Mutating a nanobody against a Hymenobacter NIPSNAP domain protein

The starting nanobody lays Leu33 and Phe113 on a hydrophobic patch formed by the target's Val31, Phe34, Trp50 and Phe60. Its Glu52 pairs with target Arg62, and its Glu99 with target Arg29 and Arg62. The target is a NIPSNAP domain-containing protein from Hymenobacter, possibly just one domain of it. All structures and binding effects here are computed, not measured.

Target sequence: MLAYSTFQTLSAAEQQAYVKTWGIFMVTRPVGSFIVDLYFLEAGYYCEVWRQLPSTSVAFLRPFTEQAGLYPYLALINLPQDMLA

Starting nanobody: QVQLVESGGGLVQAGGSLRLSCAASGRTFSSSLSGWFRQAPGKEREFVAAIERSGGPTYYADSVKGRFTISRDNAKNTVYLQMNSLKPEDTAVYYCAAEKYDYDGYYYYDDGFYWGQGTQVTVSS

Co-folded model of the target and the binder:
């Protein structure tokens, strides 16, 4: 599994291929005209895949390790009683 | 409430450069993604570039990569787009955007972006 710092050095195409192969899909959220898919990477980081509508082509990938990156998803993840850490 | 005001658009010859600015008021570009989108007549609005709050990771559409540079000055609460090697295909209204959210009580207001009113960029051949 690639460490976060190594993943960040990949090209966008390499990141997309890696996430497609190794990413654990968690949840989808809409953001305006985008559909955003959140993946978890077992080395301990996340990656969003942003797709433009209507074409659904990938616009960019947004990797992060910070817990704040998860805040938009908390209502979408069915975690009763568990809110922010 | 966030208000975004773009400036720096105009008419430029192909091969030229322009720098767009987006100043935010109301509250800071806090821990949100912000960036630029553009729309040409008769086309859907498309992503151009985005930057994280701390001036960290940047993201670019393939059509502008290597020619455009996004940056942020948090002290001035401003996001910039340096556009070099401009082509007629870059002609569009450019919109500044910042991702919405408010965590003061565990609520979002809405999914989506705050948007500026746009600034016209016209690249003549």
């Amino acid at each position: 599994m690639l460490a976060y710092s190594t993943f960040q050095t990949l090209s966008a195409a390499e990141q997309q291929a890696y996430v497609k192969t190794w990413g654990i899909f968690m949840v989808t959220r809409p953001v305006g005209s985008f559909i955003v898919d959140l993946y978890f990477l077992e080395a301990g980081y996340y990656c969003e895949v942003w797709r433009q509508l209507p074409s659904t082509s990938v616009a960019f990938l947004r990797p992060f390790t910070e817990q704040a990156g998860l805040y938009p998803y908390l209502a979408l993840i069915n975690l009763p009683q568990d809110m922010l850490a | 409430q966030v208000q975004l005001v773009e400036s720096g658009g105009g008419l430029v010859q192909a091969g030229g450069s322009l720098r767009l600015s987006c100043a935010a008021s109301g509250r800071t570009f806090s821990s949100s993604l912000s960036g630029w989108f553009r729309q040409a007549p008769g086309k859907e609005r498309e992503f151009v570039a985005a930057i994280e709050r701390s001036g960290g990771p940047t993201y670019y559409a393939d059509s502008v990569k290597g020619r455009f540079t996004i940056s942020r000055d948090n002290a001035k609460n401003t996001v910039y787009l340096q556009m070099n090697s401009l082509k007629p295909e870059d002609t569009a209204v450019y919109y500044c955007a910042a991702e919405k959210y408010d965590y003061d009580g565990y609520y979002y207001y809405d999914d989506g972006f705050y948007w500026g009113q746009g600034t016209q960029v016209t690249v003549s051949s």

Numbering is sequential along each chain, not by an antibody scheme. Each candidate mutates the reference, the best nanobody so far.

1. This candidate changes leucine 33 to glycine and phenylalanine 113 to leucine. Leu33 rests on target Trp50, Phe60 and Arg62, and Phe113 on target Val31, Phe34 and Trp50. Versus the reference, it is predicted to bind far worse. No reliable pose emerges, perhaps because two hydrophobic contacts shrink at once.

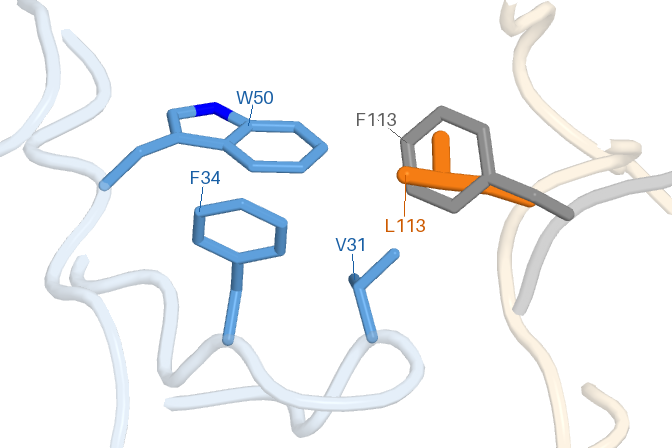
Phenylalanine 113 to leucine beside target Val31, Phe34 and Trp50, with the old side chain gray, the new orange and target residues blue. Here and below, any dashes link polar atoms that lie close in one sampled model; the description keeps to bonds found in a majority of the models.

2. Leucine 33 to proline alters that CDR1 contact alone. It likely disfavors complex formation strongly. The complex cannot be placed with confidence; proline has less reach and may distort the backbone.

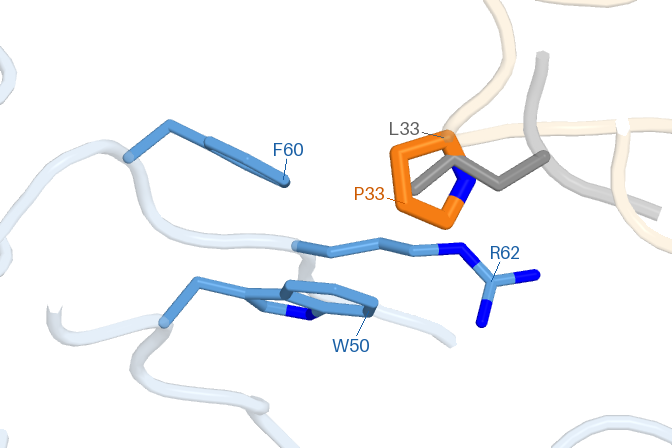
Leucine 33 to proline, with target Trp50, Phe60 and Arg62.

3. Glutamate 52 to aspartate shortens a CDR2 acid that leans on target Arg62 and pairs with it. In the model, it greatly enhances binding. The salt bridge persists, and binder Asp62 gains a hydrogen bond to the target's Ala12 backbone. The shorter acid may seat the nanobody better. This becomes the reference.

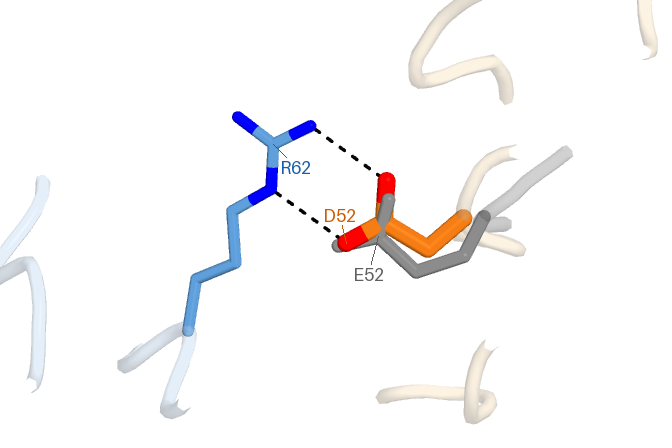
Glutamate 52 to aspartate, with target Arg62.

4. Arginine 53 to lysine comes with tyrosine 109 to threonine. Arg53 pairs with target Glu66 near the like-charged target Arg62, while Tyr109 grazes target Pro30 and Pro72. The variant is expected to bind much more weakly. Neither replacement holds a contact, and the pose shifts, possibly through loss of the salt bridge.

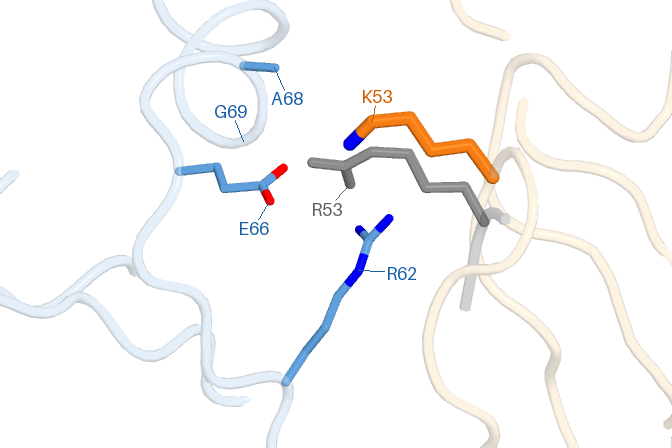
Arginine 53 to lysine, with target Arg62, Glu66, Ala68 and Gly69.

5. Tyrosine 106 to serine accompanies phenylalanine 113 to isoleucine. Tyr106 has no lasting contact, whereas Phe113 sits on target Val31, Phe34 and Trp50. The pair helps predicted binding. Ile113 keeps those partners, binder Glu99 reaches target Trp50, and binder Tyr103 and Tyr109 gain hydrogen bonds. CDR3 may settle better, though either mutation could be responsible. Both are carried forward.

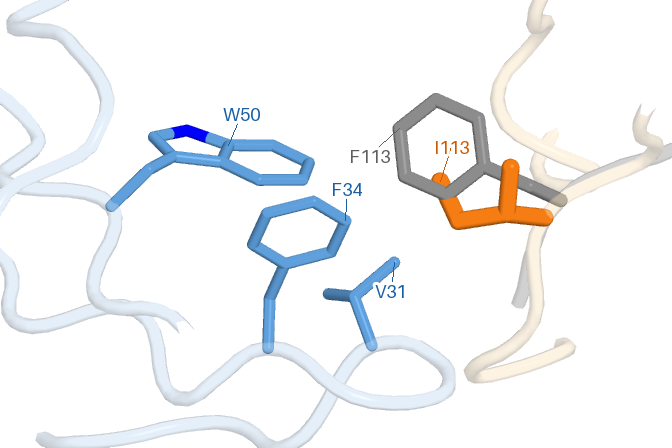
Phenylalanine 113 to isoleucine, with target Val31, Phe34 and Trp50.

6. Tyrosine 101 to lysine joins isoleucine 113 to phenylalanine. Tyr101 lies against target Tyr71 and Pro72, and Ile113 on the hydrophobic patch. The computed outcome is a large loss. Phe113 still touches the patch, but Lys101 finds no partner and the previous candidate's gains vanish. Both changes may contribute.

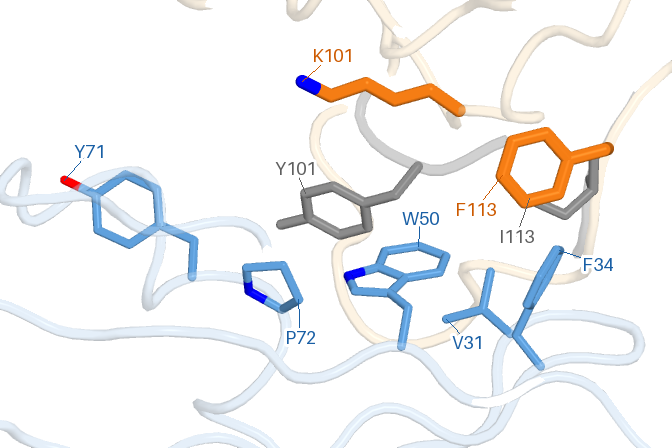
Isoleucine 113 to phenylalanine and tyrosine 101 to lysine, with target Val31, Phe34, Trp50, Tyr71 and Pro72.

7. Tyrosine 59 to methionine is combined with tyrosine 109 to serine. Tyr59 covers target Arg62 and Pro63; Tyr109 touches target Pro72 and hydrogen-bonds to the target's Pro30 backbone. Versus the reference, predicted binding is better. Ser109 loses its contacts, but Met59 keeps both partners, and binder Pro57 and Tyr103 reach target Pro63 and Gly69, respectively. Slimmer side chains may allow a closer fit. Both mutations enter the reference.

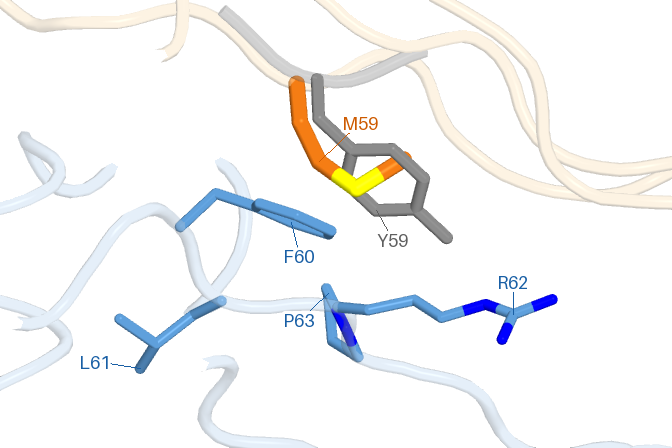
Tyrosine 59 to methionine, with target Phe60, Leu61, Arg62 and Pro63.

8. Aspartate 52 to threonine and aspartate 111 to leucine replace two acids. Asp52 pairs with target Arg62; Asp111 pairs with target Arg29 and touches target Val31. Together they likely disfavor complex formation heavily. Neither new residue engages, suggesting that these arginines need charged partners.

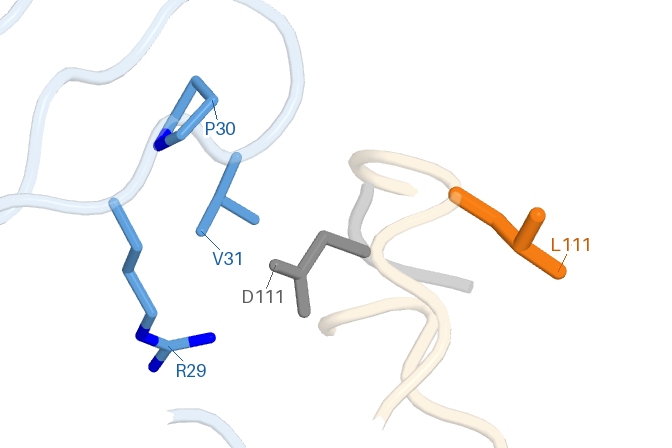
Aspartate 111 to leucine, with target Arg29, Pro30 and Val31.

9. Glutamate 99 to glutamine neutralizes the residue bridging target Arg29 and Arg62. It appears to impair modeled binding severely. No dependable pose results. Since glutamine is similar in size, the charge probably matters.

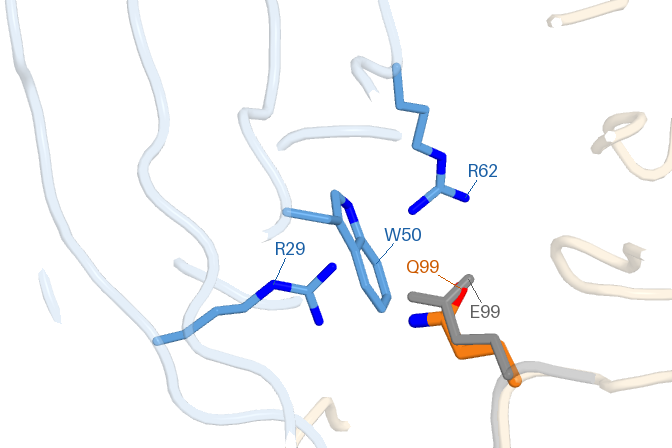
Glutamate 99 to glutamine, laid onto the earlier design's pose, with target Arg29, Trp50 and Arg62.

10. Glutamate 99 to aspartate shortens the same acid, while tyrosine 107 to phenylalanine alters a contact with target Tyr71 and Leu74. The variant is predicted to bind far more weakly. Asp99 forms neither salt bridge, and Phe107 disengages. Position 99 may need reach as well as charge, though the pairing leaves doubt.

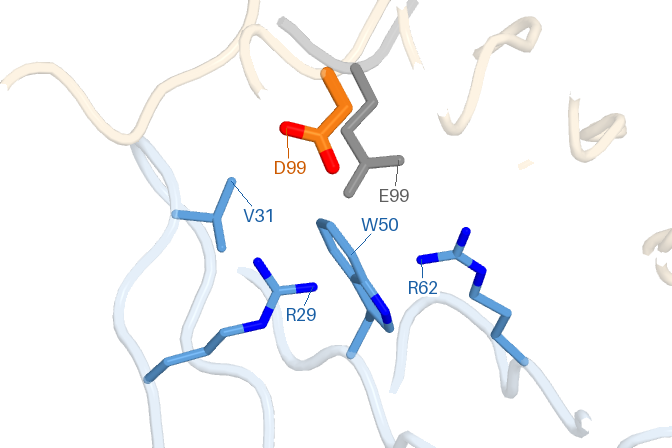
Glutamate 99 to aspartate, with target Arg29, Val31, Trp50 and Arg62.

11. Tyrosine 101 to aspartate comes with tyrosine 103 to arginine. Tyr101 touches target Tyr71 and Pro72; Tyr103 lies on target Ala68, Gly69 and Pro72 and hydrogen-bonds to target Arg62. The pair hurts computed binding. Neither replacement keeps a contact, so this uncharged helical surface probably prefers rings to charges.

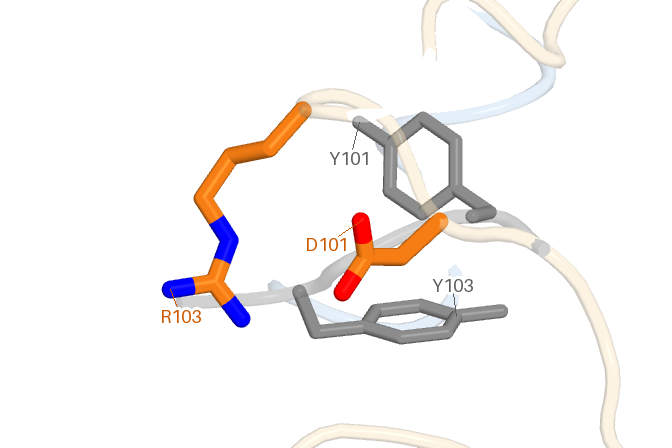
Tyrosine 103 to arginine and tyrosine 101 to aspartate, with the old binder laid onto the new pose and no target residue near enough to draw.

12. Tyrosine 107 to serine removes the ring touching target Tyr71 and Leu74. The predicted outcome is essentially no change. Ser107 makes no steady contact, so the ring seems dispensable, which points toward Asp99 as the cause in candidate 10. The reference keeps Tyr107.

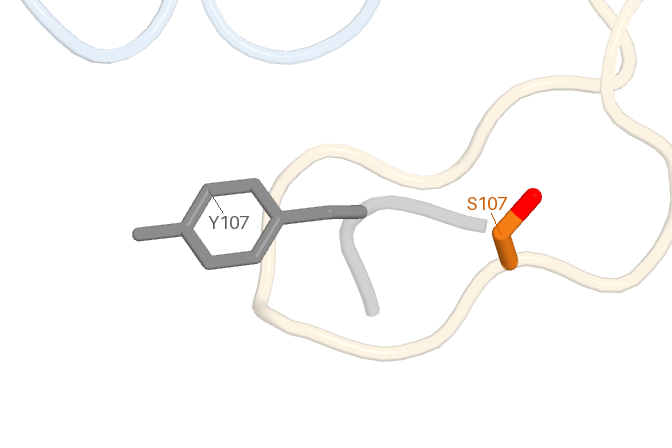
Tyrosine 107 to serine, with the old binder laid onto the new pose and no target residue near enough to draw.

13. Aspartate 52 to glutamate and isoleucine 113 to phenylalanine restore the starting residues at target Arg62 and the hydrophobic patch. Versus the reference, this is expected to bind worse. Glu52 keeps the salt bridge, but Phe113 misses target Val31 and binder Leu33 leaves target Trp50. The larger residues may fit less well.

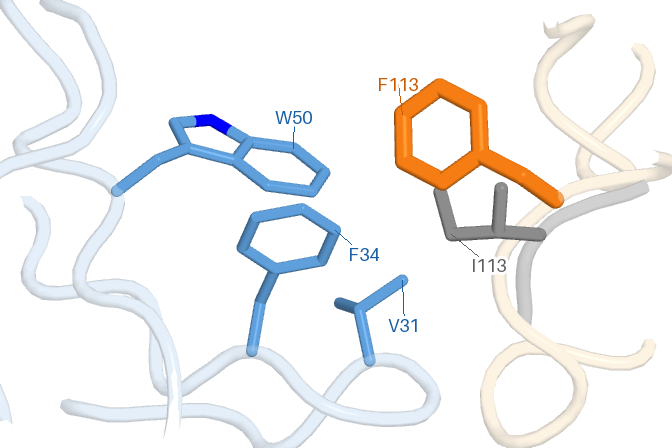
Isoleucine 113 to phenylalanine, with target Val31, Phe34 and Trp50.

14. Arginine 53 to lysine, now alone, changes the partner of target Glu66. It likely disfavors complex formation. Lys53 holds no contact despite its charge, suggesting that arginine's longer, forked side chain is what secures the salt bridge.

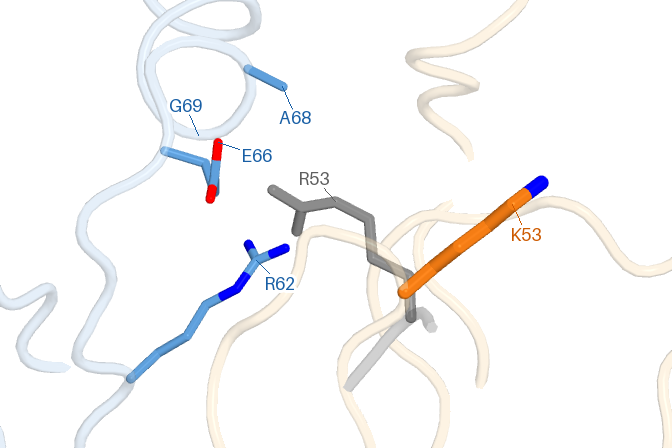
Arginine 53 to lysine, with target Arg62, Glu66, Ala68 and Gly69.

15. Glycine 112 to arginine adds a side chain where CDR3 brushes target Val31 and Gly32. It appears to impair binding in the model. Arg112 finds no partner, and binder Arg53 and Tyr103 lose contacts. The loop may need glycine's flexibility, but the contacts do not settle this.

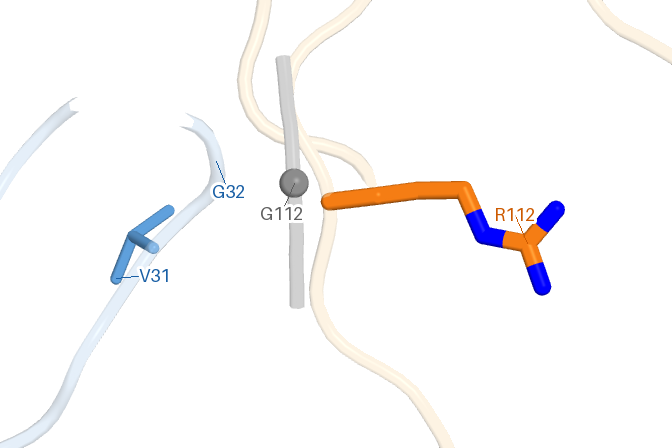
Glycine 112 to arginine, with target Val31 and Gly32.

16. Leucine 33 to isoleucine reshapes the contact with target Trp50, Phe60 and Arg62. The variant is predicted to bind more weakly. Ile33 misses Trp50, and binder Glu99 and Asp111 each lose a salt bridge. Branching nearer the backbone probably spoils the fit.

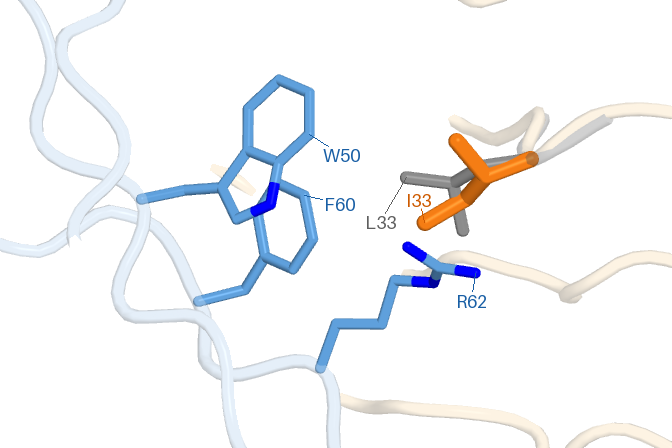
Leucine 33 to isoleucine, with target Trp50, Phe60 and Arg62.

17. Leucine 33 to tyrosine and arginine 53 to histidine put rings at that same contact and at the salt bridge to target Glu66. They hurt predicted binding badly. Tyr33 retains only target Arg62, His53 disengages, and binder Asp52 loses its salt bridge. Polar bulk at 33 and shorter reach at 53 may both contribute.

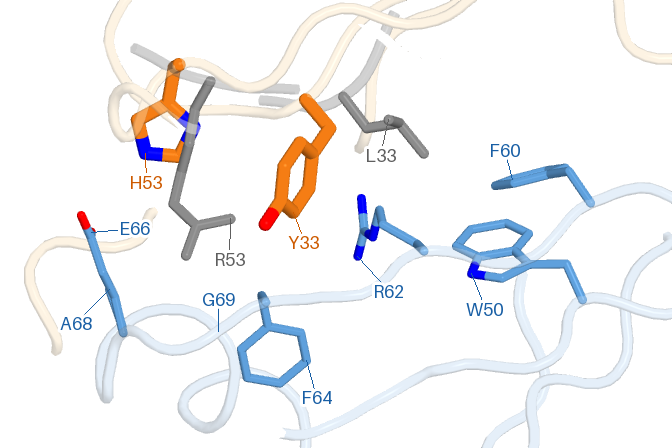
Leucine 33 to tyrosine and arginine 53 to histidine, with target Trp50, Phe60, Arg62, Phe64, Glu66, Ala68 and Gly69.

18. Leucine 33 to phenylalanine and arginine 53 to tyrosine alter the same two contacts. The computed outcome is a loss. Phe33 keeps leucine's partners, while Tyr53 touches target Arg62 and Ala68 and hydrogen-bonds to the target's Gly69 backbone. However, the Glu66 salt bridge is gone and binder Tyr103 leaves Ala68 and Gly69, perhaps displaced by Tyr53.

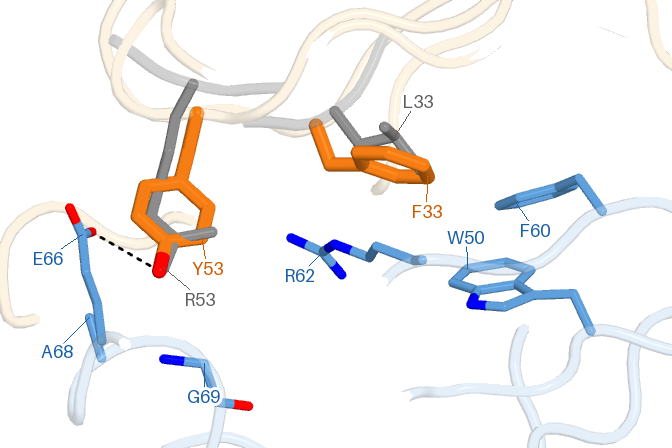
Leucine 33 to phenylalanine and arginine 53 to tyrosine, with target Trp50, Phe60, Arg62, Glu66, Ala68 and Gly69.

The best design is candidate 7, carrying Asp52, Met59, Ser106, Ser109 and Ile113. It is predicted to bind far better than the start, with a confidently modeled interface.

Final nanobody: QVQLVESGGGLVQAGGSLRLSCAASGRTFSSSLSGWFRQAPGKEREFVAAIDRSGGPTMYADSVKGRFTISRDNAKNTVYLQMNSLKPEDTAVYYCAAEKYDYDGSYYSDDGIYWGQGTQVTVSS

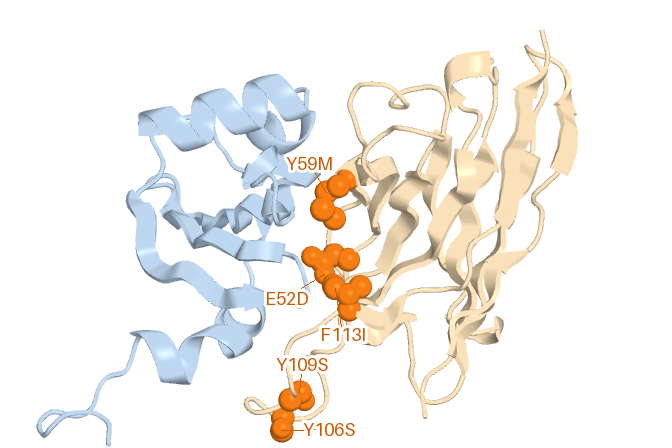
The final complex, with the target pale blue, the binder pale orange and side chains that differ from the start as orange spheres.

The predictions favor a binder that meets the target's Arg29 and Arg62 with acids of suitable length: aspartate at 52, glutamate at 99 and, less certainly, aspartate at 111. Binder position 53 is best left as arginine, facing target Glu66. The hydrophobic patch around target Trp50 prefers leucine at binder position 33, and isoleucine over phenylalanine at 113, although that swap is never isolated. Likewise supported only by paired mutations are binder Met59 against target Pro63, and binder Tyr101 and Tyr103 against target Pro72. Small serines are accepted at binder positions 106, 107 and 109. The predictions argue against neutralizing the acids, reshaping Leu33, charging positions 101 and 103, or putting arginine at 112.